# Fitting a minibinder to a DUF427 surface

An exposed stretch of β-sheet poses a mixed chemical problem: a partner must cover nonpolar side chains while accommodating backbone polar groups and nearby charges that are otherwise comfortable in water. Here that surface belonged to a bacterial DUF427 domain-containing protein, which a 65-residue minibinder faced with its second and third helices.

Target sequence: MINKTEPESVWDYPRPPRMEPTPRHLRIVHGGIVIAETSQSLRILETSHPPVYYIPQSDIAMKHIVPSAKRSSFCEWKGSADYWNIVINDAVVRDAAWSYPKPTGSFAALKDHLAFYASRVDECYVDGEKVQPQPGDFYGGWITSHVRGPFKGPPGTMGW

Starting binder sequence: NMTRAELIRKMEIMIARSERKGSVIPDAVDNLKSYLARLKAGEQLSPDLFEILAEMALEYMSRPD

Computed backbone of the complex, before any changes:
């Protein structure tokens, strides 16, 4: 079911961030393989950021997911992040995804979900629309036509 | 520069610790077992795959038991 209402402004999103379930259909494709497909994800909403989608691992092709040695940084709300590589036929995409193994408080439901950097895989989709990655190597927001910027990420936006 | 024999040994330790503690997602442990089996069979993994496994194993061995 496609929502035909006006786009959400990311400037109406809260700070500190809110997490909510979404029925939107998500798909991730890399190396000709569907890495993930779900209609039961969680999204994180924060002022100036496009949504970050967290996919339940039951809807991820986990045989392609390999732990990364990358050291996590601490997030007071979500805890420490683990990072993951994607491996398909021995081809490696480093640090393509992250997760929070011990999320706290209102973010407890993030446990057993992974989020993916759209810039590090071939294609990501929301409701069949190809995602544009949020600018900036550190950000994992997914930009589609149902959300409206301006988005944090380009030079000069670090304070947003 | 980690040798194949060193990687095999470290992965065995890491997998055993992960199963005992439940500290790595079970599906990810199964992947590590698959790569370990290929190494034990003498298969030459791609350099990138070998490198990420070696980096991961070193990171895990640096953790408290």
């Amino acid at each position: 079911m496609i929502n035909k209402t006006e786009p959400e402004s990311v400037w109406d999103y809260p700070r500190p961030p809110r997490m909510e379930p979404t029925p939107r259909h998500l798909r991730i494709v890399h190396g000709g393989i569907v890495i993930a497909e779900t209609s039961q994800s969680l999204r994180i909403l924060e002022t100036s950021h496009p949504p970050v989608y967290y996919i339940p691992q039951s809807d991820i092709a986990m045989k392609h997911i390999v732990p990364s040695a990358k050291r996590s940084s601490f997030c007071e709300w979500k805890g420490s992040a683990d990072y993951w590589n994607i491996v398909i036929n021995d081809a490696v995409v480093r640090d393509a995804a992250w997760s929070y193994p011990k999320p706290t408080g209102s973010f407890a439901a993030l446990k057993d979900h992974l989020a993916f950097y759209a810039s590090r895989v071939d294609e990501c989709y929301v409701d069949g629309e190809k995602v544009q990655p949020q600018p900036g190597d550190f950000y994992g927001g997914w930009i589609t036509s149902h959300v409206r910027g301006p988005f944090k990420g380009p030079p000069g936006t670090m304070g947003w | 520069n980690m040798t194949r024999a060193e990687l095999i040994r470290k992965m065995e330790i890491m997998i055993a610790r992960s199963e005992r503690k439940g500290s790595v997602i079970p599906d990810a442990v199964d992947n590590l077992k698959s790569y370990l089996a290929r190494l034990k069979a003498g298969e030459q993994l791609s350099p990138d795959l070998f490198e990420i496994l070696a980096e991961m194993a070193l990171e895990y061995m640096s953790r408290p038991d």

All structures and binding effects described here were computed, not measured. Each candidate was made from, and compared with, the working design, meaning the best so far. Residues belong to the binder unless labelled as the target's.

## The strand face and its charged rim

The first candidate carried S46N/I52N. Loop residue S46 had hydrogen-bonded to the backbone of target D90, while I52 in helix 3 lay against target N85, V92 and R94. The prediction was weaker binding. N46 touched target D90 without the hydrogen bond, N52 hydrogen-bonded to target N85 and still met V92, and E51 lost its salt bridge to target R94. The new polar contact probably could not repay these losses.

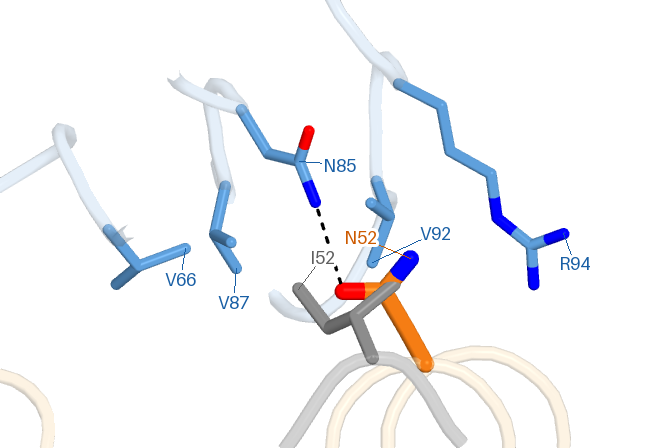
I52N near target N85, V92 and R94, with the old side chain gray, the new one orange and target residues blue. Here and below, any dashes link polar atoms that lie close in one sampled model; only those that persist from model to model count as bonds in the text.

Y35L/E51W replaced a helix 2 tyrosine resting on target V66 and the helix 3 glutamate paired with target R94. Predicted engagement of the target waned. L35 still reached target V66, but W51 only grazed target R94. Losing either the aromatic ring or the charge pair could have been responsible.

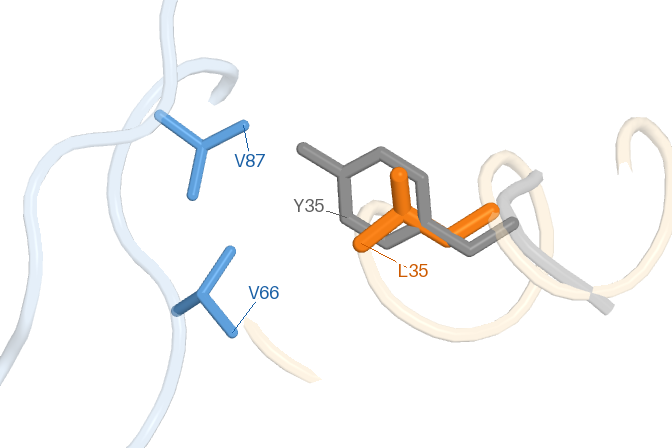
Y35L beside target V66 and V87.

L32A/E55H altered a helix 2 contact with target P67 and a helix 3 salt bridge to target R94. Introduced into the working design, the pair produced a large loss in predicted binding. No reliable bound arrangement emerged, so any explanation is inference: alanine offers less nonpolar surface, and histidine lacks the negative charge that complements arginine.

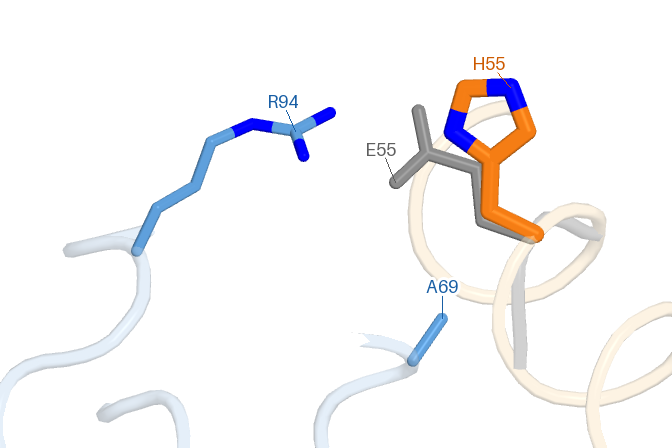
E55H overlaid on the earlier design's pose, with target A69 and R94.

Y35V/L49V shortened both the residue on target V66 and a helix 3 leucine lying against target V87 and D90. With these mutations, the modelled complex weakened greatly. Its geometry was uncertain, but valine's short reach and modest helix propensity may both have mattered.

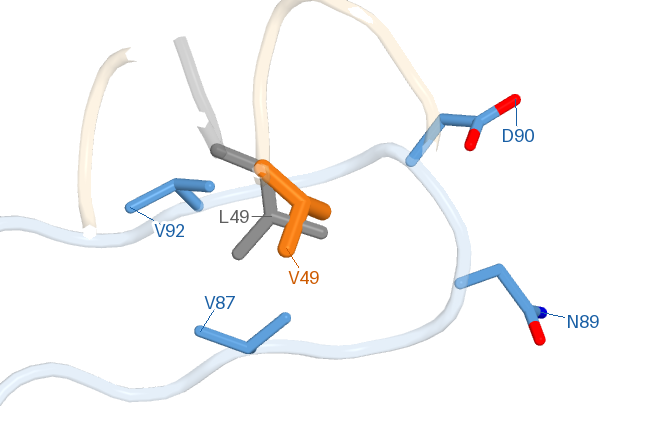
L49V with target V87, D90 and V92.

E51Q alone neutralized one of the glutamates paired with target R94. Binding was predicted to be essentially unchanged. Q51 hardly reached the arginine, suggesting that this salt bridge was dispensable, as exposed ion pairs often are. The earlier Y35L/E51W loss therefore more likely involved the missing tyrosine or the added tryptophan.

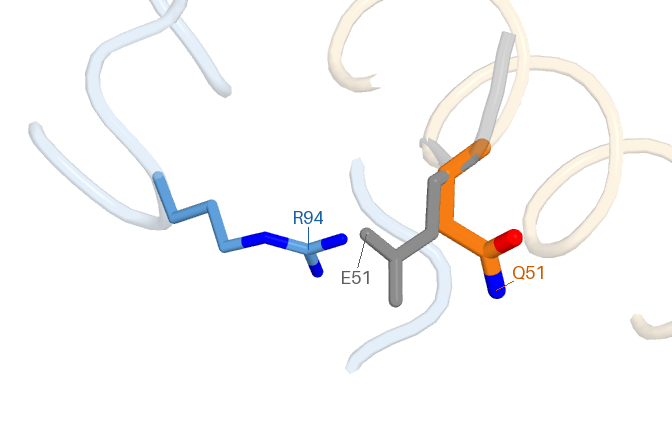
E51Q beside target R94.

## The strand edge and neighbouring nonpolar patches

N31D/E55K changed charges on both helices. N31 in helix 2 had hydrogen-bonded to the backbone of target M62, K63 and I65, and E55 had paired with target R94. Computed engagement fell sharply, leaving no trustworthy pose. Aspartate cannot donate hydrogen bonds as asparagine does, and lysine could repel the arginine, so either might have disrupted the interface.

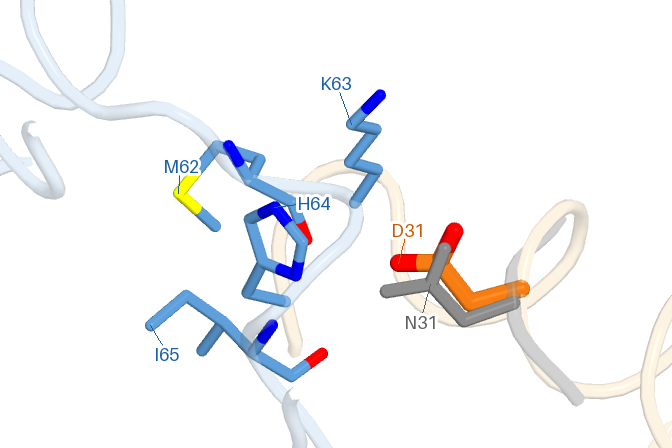
N31D superimposed on the earlier design's pose, with target M62, K63, H64 and I65.

L32W/L45K enlarged the leucine on target P67 and put a charge on a loop residue that only brushed target D90. Together they produced a large predicted loss, and the binder could not be placed with confidence. Tryptophan may have crowded the proline, or lysine may have unsettled the binder's loop.

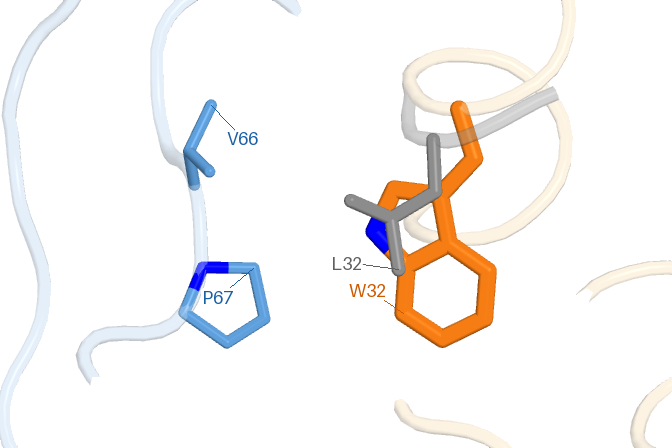
L32W near target V66 and P67.

L45F/L49S changed that same loop leucine along with the one against target V87 and D90. Owing to this pair, the complex was predicted to weaken greatly. The new contacts could not be established, although a small, polar serine would plausibly leave target V87 poorly covered.

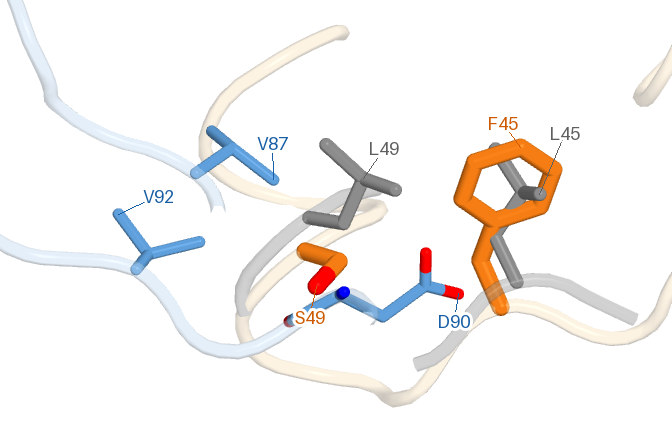
L49S and L45F laid onto the earlier design's pose, with target V87, D90 and V92.

## The patch around target M62 and W84

I25P placed proline in the loop before helix 2, where isoleucine had touched target M62 and W84. The prediction was about equal binding, and the mutation was not kept. P25 met target Q57 and W84, apparently trading one small contact for another.

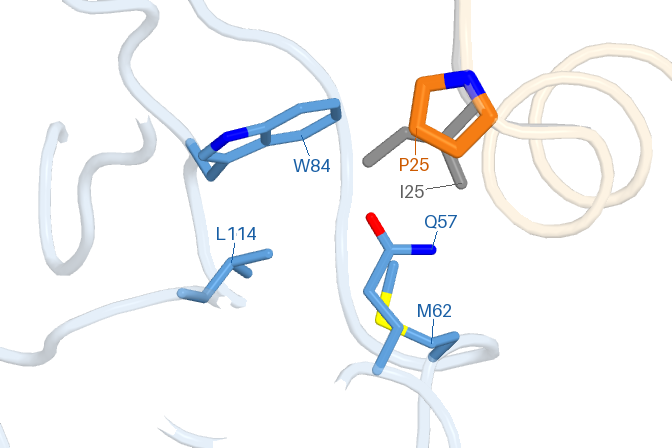
I25P among target Q57, M62 and W84.

D27F/M56W put aromatic rings in place of a helix 2 aspartate on target M62 and a helix 3 methionine on target P67. Predicted engagement persisted almost unchanged, so the starting sequence remained the working design. F27 spread across target Q57, M62, I65 and W84, and W56 stayed on target P67, but A28 lost touch with target W84. Added packing may simply have displaced existing packing.

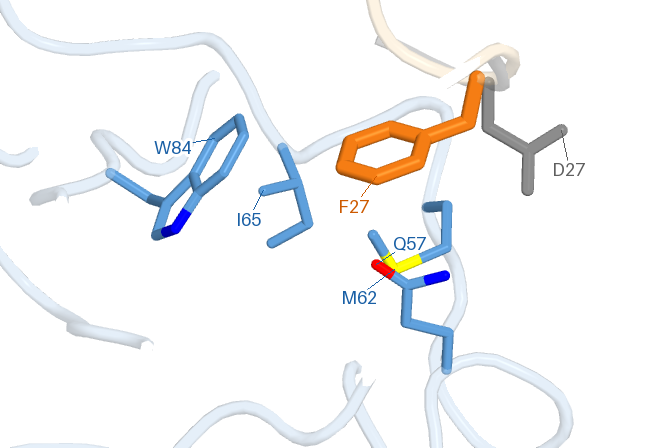
D27F with target Q57, M62, I65 and W84.

D27A/A28V trimmed the aspartate on target M62 and enlarged its neighbour, which sat against target P67 and W84. The pair produced a gain in predicted binding and was carried forward. Both positions kept the same partners. Removing a charge beside methionine may have eased burial, or valine may have fitted more snugly; this candidate could not separate the two.

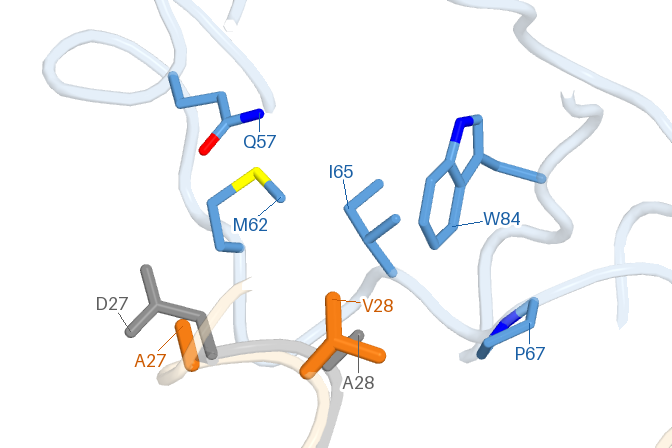
D27A and A28V near target M62, P67 and W84.

## The two ends of the interface

I25L/L49D changed the loop residue then touching target Q57, M62 and W84, and the leucine on target V87 and D90. As a result, the modelled complex became far weaker, with no dependable pose. Aspartate would bring a negative charge near target D90 and remove nonpolar cover, a likely penalty, though I25L could have contributed.

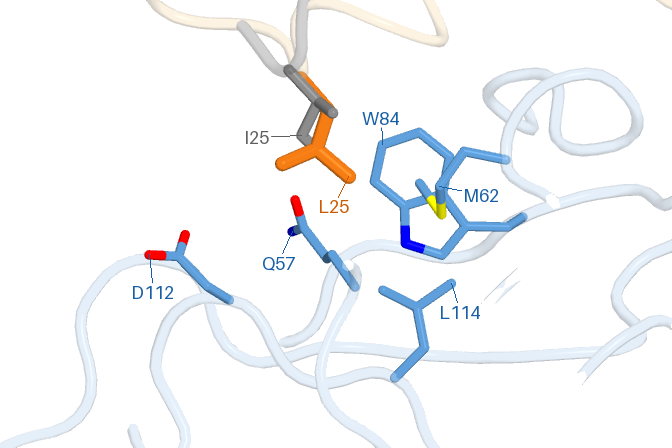
I25L overlaid on the earlier design's pose, with target Q57, M62 and W84.

Y35F/L49H removed the hydroxyl from the tyrosine on target V66 and again replaced the leucine on target V87 and D90. The prediction was much weaker binding. No clear docking arrangement remained; perhaps histidine's flat, polar ring was a poor substitute for leucine.

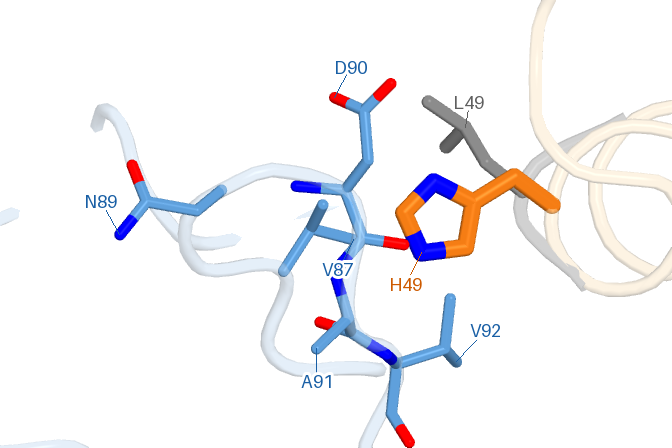
L49H placed on the earlier design's pose, with target V87, D90 and V92.

S23D changed a loop serine that had no persistent contact with the target. Predicted engagement intensified, and the mutation joined the working design. D23 made no steady contact either, although V28 now reached target I65 and I52 reached target V66. Direct contacts did not explain the gain; an effect on loop shape or longer-range electrostatics was possible.

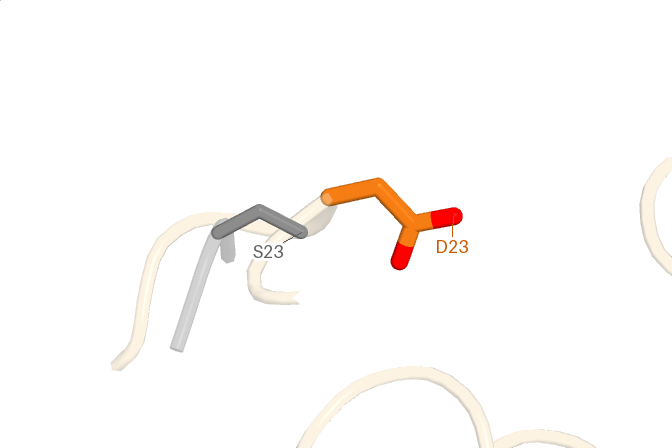
S23D, with no target residue near enough to be drawn.

## Target P67 and the adjoining loop

V28A/M56F restored alanine where valine had touched target I65, P67 and W84, and replaced the methionine on target P67. Introduced into the working design, the pair improved predicted binding and was retained. A28 kept target P67 and W84, while F56 covered target P67 and S68. L32 regained contact with target P67, and E59 met target R71, although R63 also came near that like charge. Aromatic rings often pack well on proline, which may have helped, but the alanine's contribution was not isolated.

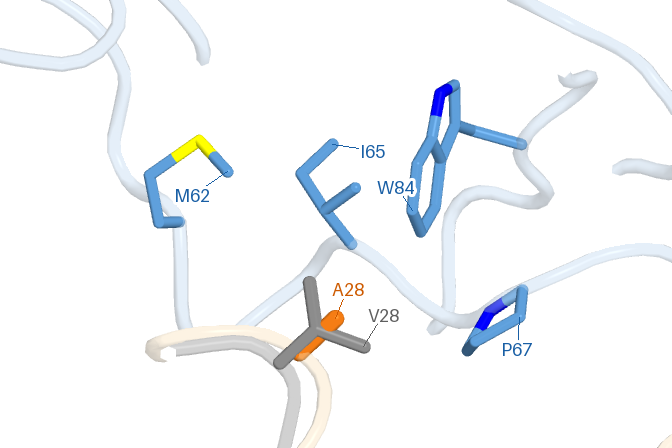
V28A beside target I65, P67 and W84.

D48T/E59D altered both ends of helix 3. D48 had rested on target V92, while E59 touched target A69 and formed a salt bridge with target R71. With these mutations the complex held about as well in the prediction, and neither was adopted. T48 kept its contact, whereas the shorter D59 retained only target A69, hinting that this peripheral salt bridge also contributed little.

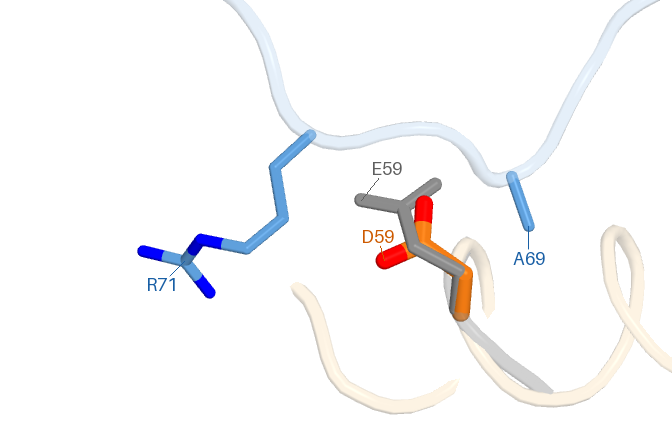
E59D with target A69 and R71.

A28I/R38K enlarged the alanine on target P67 and W84 and replaced a helix 2 arginine paired with target D90. The prediction was weaker binding. I28 additionally reached target M62 and I65, but K38 made no lasting contact, L32 left target P67, and F56 left target S68. Isoleucine may have wedged the surfaces apart, or the missing salt bridge may have been the greater cost.

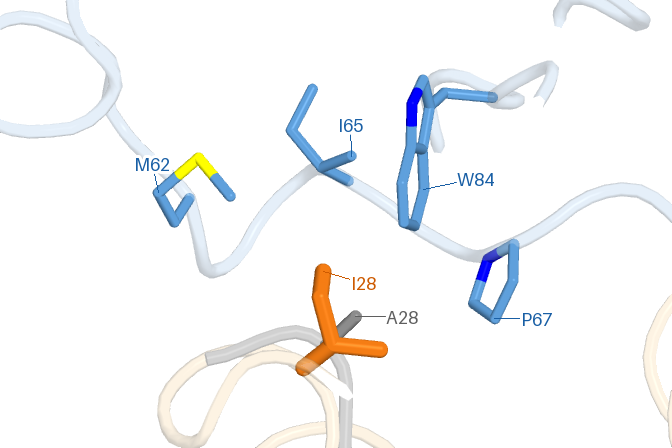
A28I among target M62, I65, P67 and W84.

## The interface as a whole

The best design carried S23D/D27A/M56F, with position 28 back at alanine. It was predicted to bind far better than the start, through a confidently modelled interface.

Final binder sequence: NMTRAELIRKMEIMIARSERKGDVIPAAVDNLKSYLARLKAGEQLSPDLFEILAEFALEYMSRPD

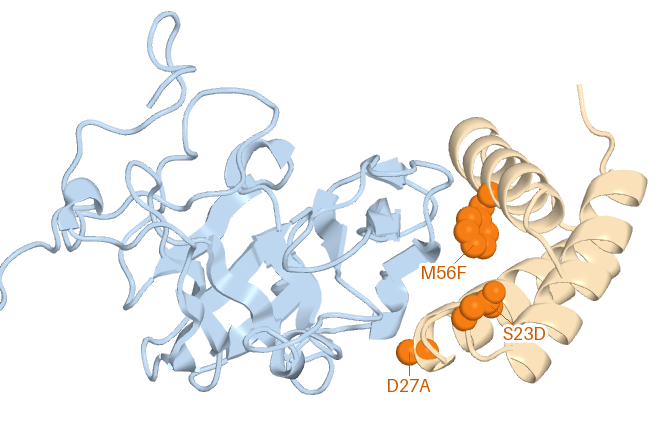
The final complex, with the target pale blue, the binder pale orange and side chains that differ from the start as orange spheres.

The predictions favored a nonpolar contact surface: L32 on target P67, Y35 on target V66, L49 on target V87, and I52 on target V66 and V92. Beside it, they favored keeping the N31 amide against the target backbone. These preferences came from paired mutations, so individual roles remained inferences. The best combination also had alanines at 27 and 28, phenylalanine at 56 and aspartate at 23, the only substitution to give a predicted gain on its own.

At the rim, the favored design kept R38 and S46 against target D90 and E55 against target R94, while positions 48, 51 and 59 tolerated the modest changes E51Q and D48T/E59D. The predictions disfavored candidates that shortened L49 or made it polar, markedly resized L32, replaced Y35, put a polar residue at 52 or removed the negative charge at 55. Extra bulk near target M62 and W84 added contacts without reliably improving predicted binding.